# A minibinder on the strands and loops of Nmul_A2478

The surface that this binder covers on UPF0301 protein Nmul_A2478, from Pseudomonadota, is formed largely by β-strands and the loops around them. It offers both hydrophobic side chains and backbone groups available for hydrogen bonding. All structures and binding outcomes here are computed, and none has been checked by experiment.

Target sequence: MQSVDLTHHFLIAMPAMTDPFFAKTLTYICEHSDQGALGLVVNRPIDLTLKDLLDQLDISSDDQLTRRFPIMFGGPIQLDRGFVLHQPVGEWQSTMAVNDDVGLTTSLDILRAIANGESPRQLLVALGYSGWAPGQIEHELSRNAWLTVPASPAIIFELPAEERLTAAMRLLGVDFSSLSDEVGHA

Starting binder, 69 residues: MSRRRRLRMKTYRFEKDGKTFYLQALVDDDGQLVDLGLGPKDLENAEVLYENDNVVFYLLNGQIVIRRK

Backbone model:
Amino acid sequence: MQSVDLTHHFLIAMPAMTDPFFAKTLTYICEHSDQGALGLVVNRPIDLTLKDLLDQLDISSDDQLTRRFPIMFGGPIQLDRGFVLHQPVGEWQSTMAVNDDVGLTTSLDILRAIANGESPRQLLVALGYSGWAPGQIEHELSRNAWLTVPASPAIIFELPAEERLTAAMRLLGVDFSSLSDEVGHA
Amino acid sequence: MSRRRRLRMKTYRFEKDGKTFYLQALVDDDGQLVDLGLGPKDLENAEVLYENDNVVFYLLNGQIVIRRK
């Protein structure tokens, strides 16, 4: 039996997910291994803009992008720390390369670059992240707490937060429709 | 600085009140917790969940805060 690697997948919360931090969430998995998983909730804005965050860090910005750029609640761990999901992976000081295309950066250089109008092509900014113990995500999947689908970066970076969950569910439905007429076979 | 750090997930296992807990953190190639980059927080009233020579995990107002020692 071959275990599924959920890195670069979405987790779509199902009704069985009753944890208040994760109910009705779309989560992007940044790493999944036999040691557990780490991810960001990508569809829960908090009442804080990127401009507000930069001001708290004493980083000046003239860029109009930051004034209304929303910050996501990424999860309950390290809510006092910013995490920037971005394309391309780039050459930032402290980055997890999720894959060849997407990076997760925790160093201030990316925030300073954004403030200076030198932002990466695509970005999402979150406070905090989510974690799963070894075996935990697999157990939750066996209990139907989540649906999974390979992530689409466009959903993360190009849609408003309130549309992301529905768009991710459509990926799963679109995948079944693209596989054509399953009514006659199952 | 001149050197970039590649980050990966590390899972910390610890005991609290007779129960086993697991917490995931981002670490560099040497296994060290990366500097969080945000300013100091007032942690005098935070509960310590776990501490070793390198890190402290706090619980504050229902949230987990991680600090490098």

Each round makes one mutation in the current lead, which at first is the starting binder.

## The second strand and flanking loops

A25V enlarges a residue on the binder's second strand that only grazes target Tyr129. Predicted affinity improves over the starting design, and the mutation is carried forward. Valine touches Tyr129 just as lightly, so contacts do not explain the gain; its preference for β-strands may help.

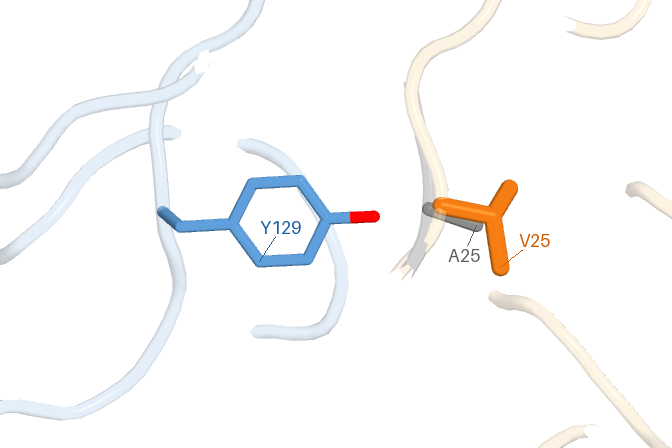
A25V beside target Tyr129, with the old side chain gray, the new one orange and target residues blue. These views use one predicted model apiece and draw its polar contacts as dashes; the text goes by what most predictions agree on, which may be fewer bonds.

R5K alters a binder loop residue whose backbone hydrogen-bonds to the backbones of target Gln93 and Thr95. Once it is introduced, the modelled interaction is essentially unaltered, and the lead stays. Lysine keeps this pairing, which needs no particular side chain, while binder Arg4 adds contact with target Trp92.

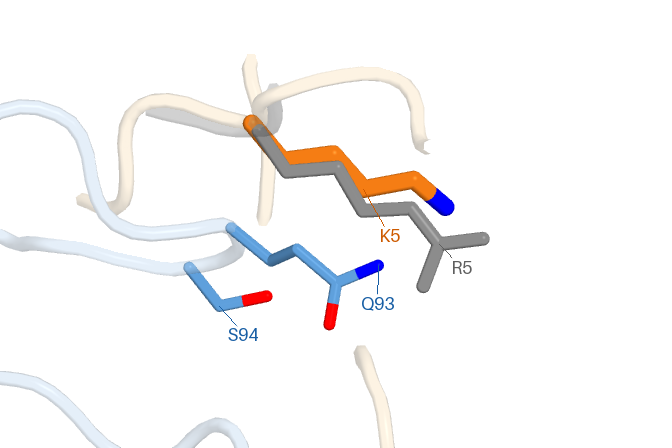
R5K near target Gln93 and Ser94.

L36Y replaces a binder loop leucine lying against target Thr106, Ser107 and Leu108. The variant shows a large loss of predicted affinity and is dropped. It has no reliable pose from which to read contacts, but the rigid aromatic ring may be too large for this spot.

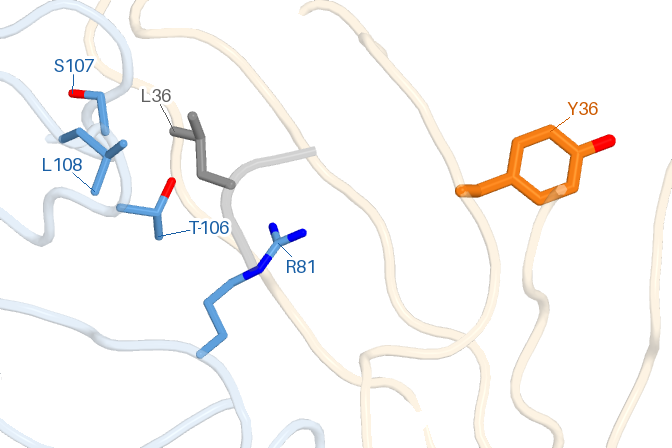
L36Y overlaid on the lead's pose, with target Arg81, Thr106, Ser107 and Leu108.

R4K changes a binder loop residue that rests on target Glu91. Predicted affinity does not depart from the current lead, which is retained. Lysine still lies against Glu91 and hydrogen-bonds to its backbone; either long, positive side chain seems to suit this acidic neighbour.

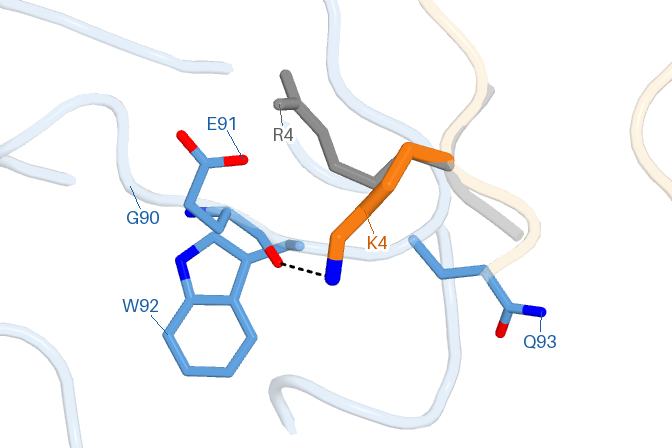
R4K with target Gly90, Glu91, Trp92 and Gln93.

## Around target Trp132 and Ser94

Q24H alters the binder's second strand. Gln24 lies against target Gly131 and Trp132, hydrogen-bonding to the Trp132 backbone through its side chain and to target Tyr129 through its own backbone. With histidine, the predicted interaction weakens sharply, and the mutation is discarded. The complex cannot be modelled with confidence. Histidine is polar, but its ring probably cannot reproduce the reach and geometry of the glutamine amide.

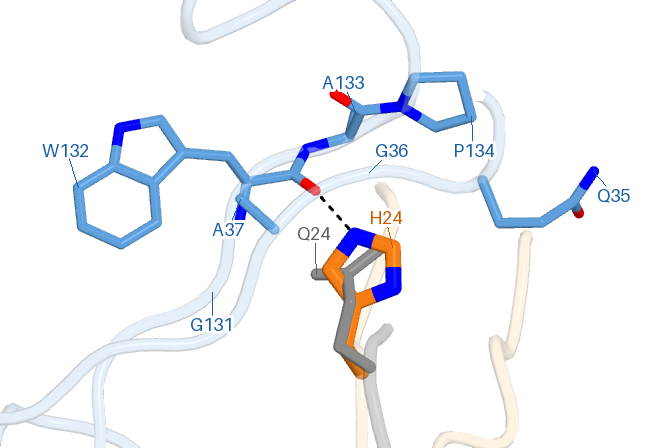
Q24H among target Gly36, Ala37, Gly131 and Trp132.

V34Q replaces a binder loop valine that touches target Ser94 and makes a backbone hydrogen bond to target Arg81. The result is parity in predicted affinity, so valine stays. Glutamine keeps the Ser94 contact and hydrogen-bonds to it, but the Arg81 bond disappears, perhaps an even trade.

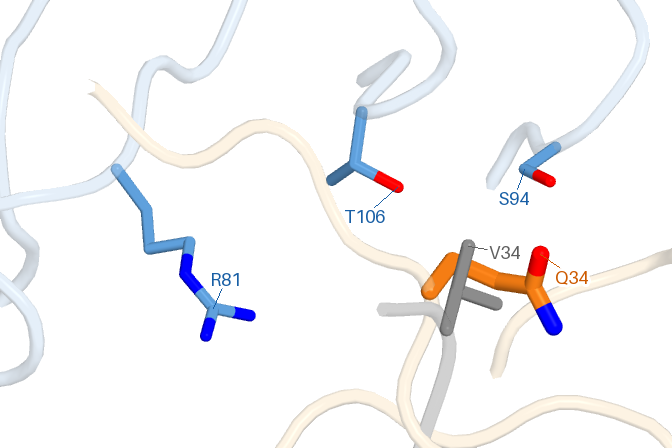
V34Q with target Arg81, Ser94 and Thr106.

Q24L puts a hydrocarbon in place of the binder amide that bonds to target Trp132. Predicted affinity falls far below the current lead, and the variant is set aside. Leucine keeps the Tyr129 backbone bond but settles against target Gly36, Ala37 and Leu38. Binder Met9 loses its bond to target Glu31, and binder Tyr22 and Leu26 lose contact with target Pro134 and Met96, respectively. The missing amide seems to unsettle the surrounding interface.

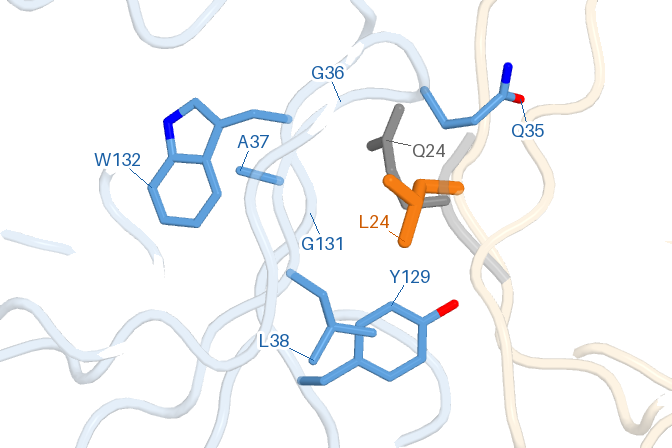
Q24L with target Gly36, Ala37, Leu38, Tyr129 and Trp132.

R5A removes most of the side chain where the binder's backbone pairs with target Gln93 and Thr95. The predicted interaction persists at about the same strength, and the lead is unchanged. Alanine preserves the pairing, as lysine does, suggesting that the backbone does the work here.

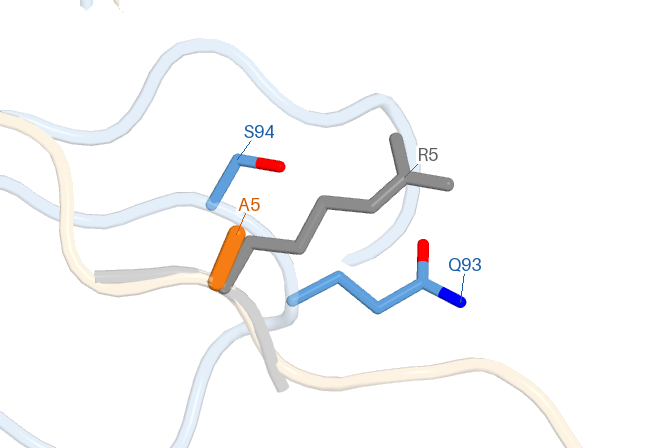
R5A near target Gln93 and Ser94.

## The target loop from Pro76 to Arg81

I64L changes the binder's fifth strand, where Ile64 rests on target Ile77 and pairs with the backbones of target Pro76 and Gln78. The variant loses predicted affinity and is not kept. Leucine retains the Ile77 and Gln78 contacts but loses the Pro76 bond, while binder Val34 and Leu36 part from target Ser94 and Leu108, respectively. Isoleucine's β-branched shape may seat the strand better.

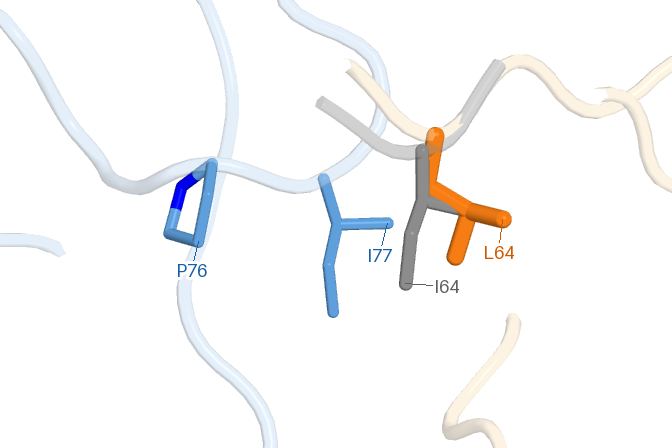
I64L beside target Pro76 and Ile77.

D35E lengthens a binder loop residue that only brushes target Arg81. Predicted affinity declines from the current lead, so aspartate stays. Glutamate engages Arg81 no more closely. Binder Ser2 gains a hydrogen bond to target Gln93 and binder Val34 loses target Ser94, but these shifts offer no clear explanation.

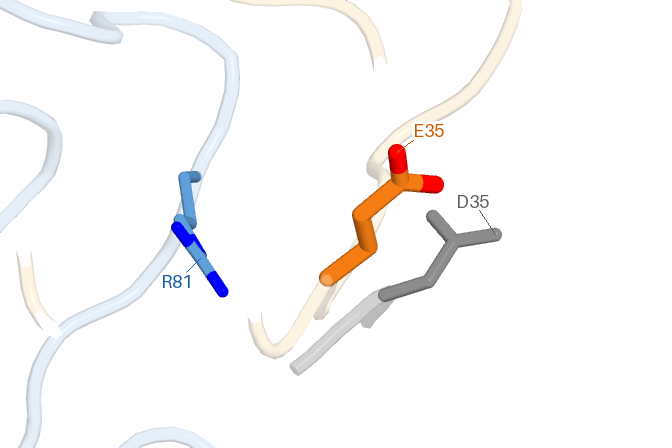
D35E beside target Arg81.

## The hydrophobic centre and its rim

Q24I places a β-branched side chain where binder Gln24 meets target Gly131 and Trp132. Once it is in place, the modelled interaction weakens greatly, and it is rejected. Isoleucine touches both residues and target Leu38, and keeps the Tyr129 bond, yet cannot hydrogen-bond to the Trp132 backbone. Binder Met9 again loses its bond to target Glu31. Taken together, the histidine, leucine and isoleucine variants suggest that packing cannot replace a well-placed amide.

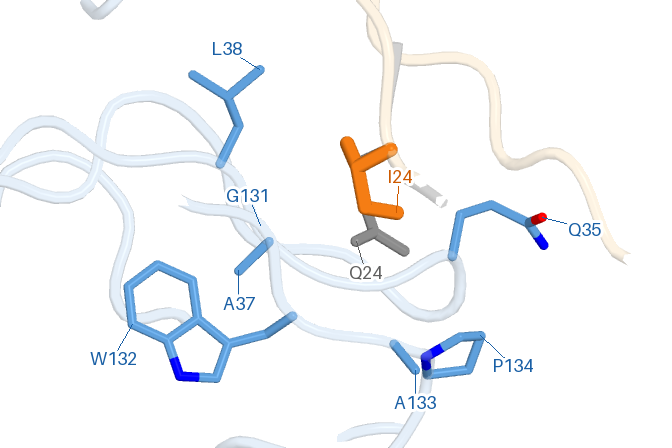
Q24I with target Leu38, Gly131 and Trp132.

L26V shortens a residue on the binder's second strand that nestles against target Leu38, Phe83 and Met96. The variant suffers a large loss of predicted affinity and goes no further. Valine only skims target Leu38, Phe83 and Tyr129, probably leaving this hydrophobic patch underfilled.

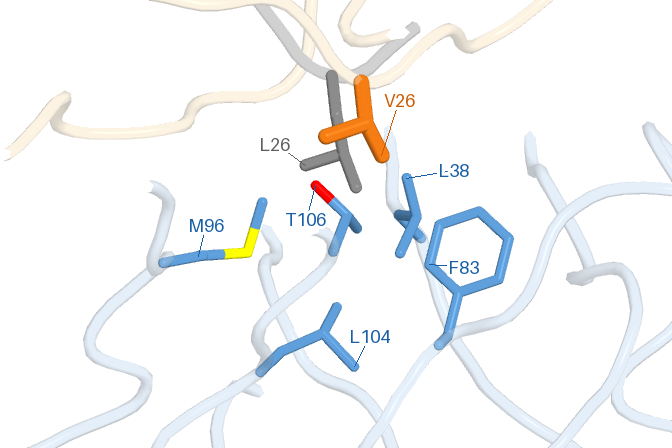
L26V with target Leu38, Phe83 and Met96.

I64W brings a large ring to the binder position that rests on target Ile77 and pairs with Pro76 and Gln78. Predicted affinity drops steeply from the current lead, which stands. Tryptophan keeps all these local contacts, but binder Leu36 loses target Ser107 and Leu108. As with leucine, a different shape here may shift how the rest of the binder sits.

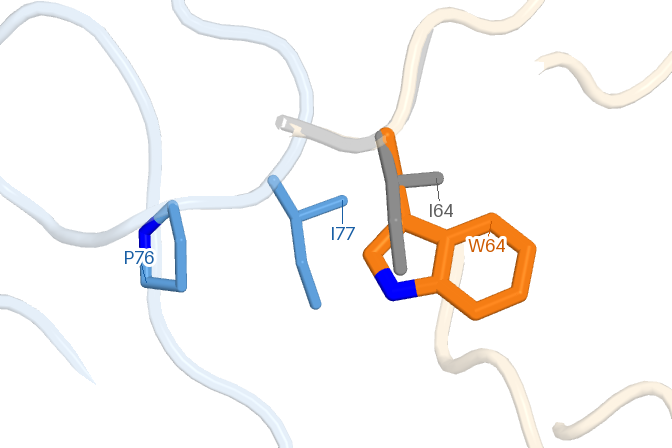
I64W beside target Pro76 and Ile77.

## The loops around target Asp80 and Pro134

G39L adds a side chain to a binder loop glycine that scarcely meets target Asp80. The predicted interaction strengthens greatly, and this variant becomes the current lead. Leucine reaches target Leu53, Gln56, Asp80 and Leu127, and its backbone hydrogen-bonds to that of Asp80. Burying this partly hydrophobic surface probably outweighs the contacts lost between binder Val34 and target Ser94 and between binder Leu38 and target Asp80.

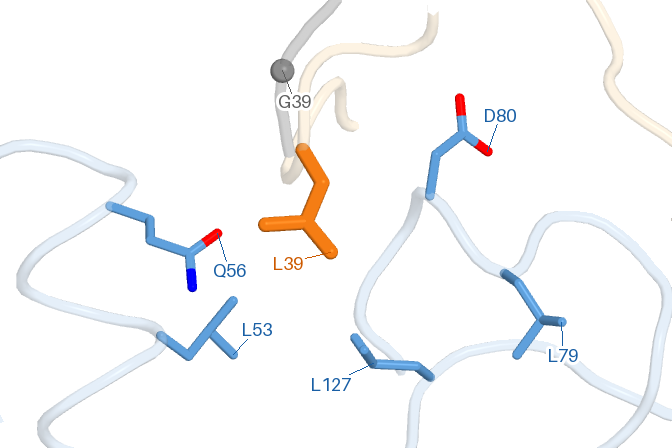
G39L with target Leu53, Gln56, Asp80 and Leu127.

T11F replaces a threonine on the binder's first strand that hydrogen-bonds to the backbone of target Gln35. The result is a heavy loss of predicted affinity, and threonine stays. Phenylalanine lies against target Ala133 and Pro134 but has no hydroxyl to make that bond. Backbone bonds from binder Arg5 to target Thr95 and from binder Met9 to target Glu31 also vanish, suggesting that the ring displaces this stretch.

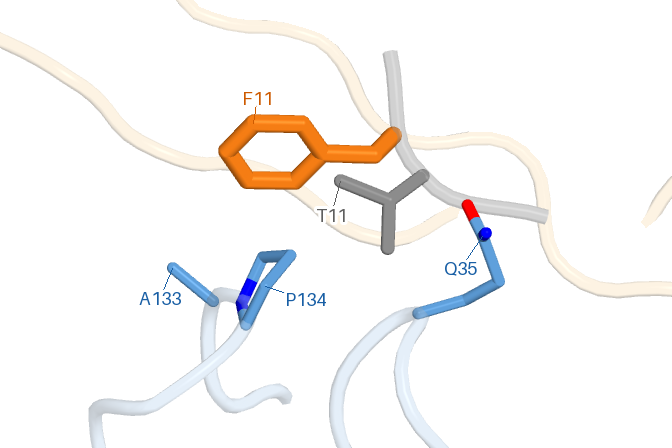
T11F with target Gln35, Ala133 and Pro134.

L36D introduces a negative charge at binder Leu36, which in the current lead makes only glancing contact with target Arg81. Predicted affinity improves, and the mutation is carried forward. Aspartate forms a salt bridge and a backbone hydrogen bond with Arg81 and touches target Leu108, although binder Leu38 loses its hold on target Leu57 and Asp80. A short acid seems to complement the arginine without the bulk of tyrosine.

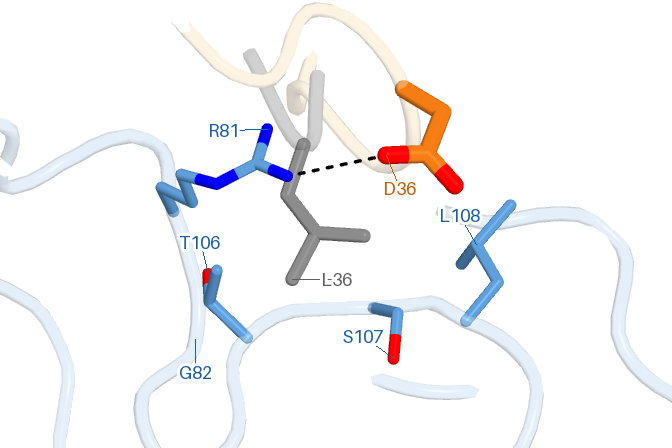
L36D with target Arg81, Thr106, Ser107 and Leu108.

I66M alters a residue on the binder's fifth strand that leans on target Gln78. With methionine, the modelled interaction holds at much the same strength, and the lead is retained. The Gln78 contact survives, so either hydrophobic shape appears adequate, even though binder Arg4 loses its bond to the target's Glu91 backbone.

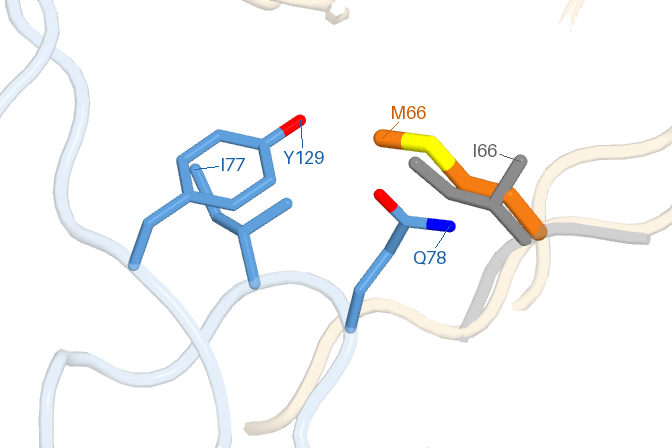
I66M with target Ile77, Gln78 and Tyr129.

P40F replaces a binder loop proline at the fringe of target Gln56. Predicted affinity is on a par with the current lead, and proline stays. Phenylalanine finds no lasting contact with the target, which probably explains why its extra surface adds nothing.

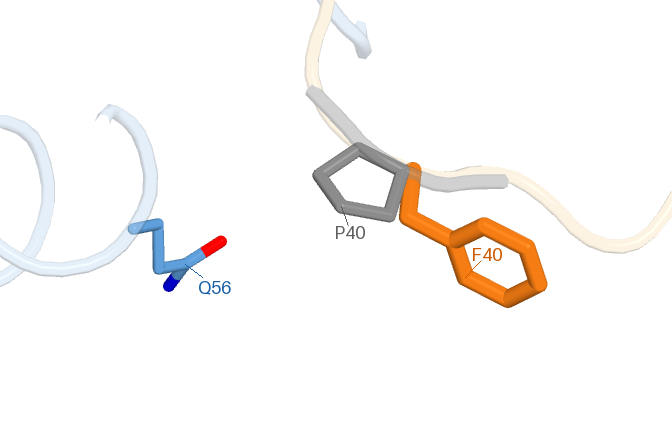
P40F near target Gln56.

## The assembled interface

The best design carries A25V/L36D/G39L. Its interface is modelled with confidence, and its predicted affinity is far better than that of the starting binder.

Final binder: MSRRRRLRMKTYRFEKDGKTFYLQVLVDDDGQLVDDGLLPKDLENAEVLYENDNVVFYLLNGQIVIRRK

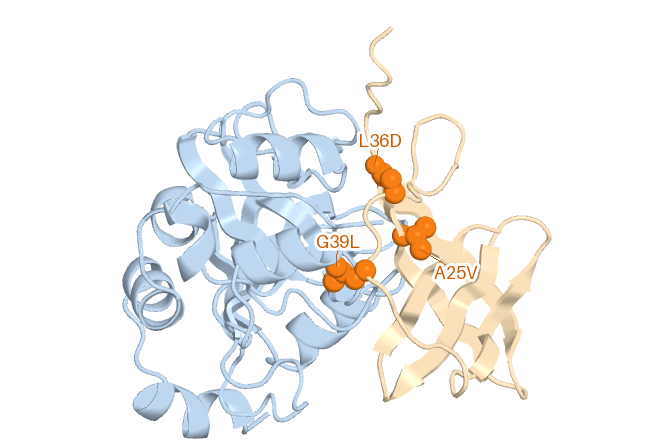
The final complex, with the target pale blue, the binder pale orange and the side chains that differ from the start as orange spheres.

The predictions favor a binder that joins precise hydrogen bonds to well-fitted hydrophobic side chains. Binder Gln24 and Thr11 supply the amide and hydroxyl that meet the backbones of target Trp132 and Gln35. Binder Leu26 covers target Leu38, Phe83 and Met96, while binder Leu39 reaches target Leu53 and Leu127. Isoleucine is preferred at binder position 64, against target Ile77, a short acid at 36, facing target Arg81, and valine over alanine at 25.

Binder positions 4, 5, 34, 40 and 66 tolerate the substitutions tried, without predicted benefit. The models argue against replacing Gln24, shortening Leu26, lengthening Asp35, exchanging Ile64 for leucine, or placing bulky aromatic rings at binder positions 11, 36 and 64.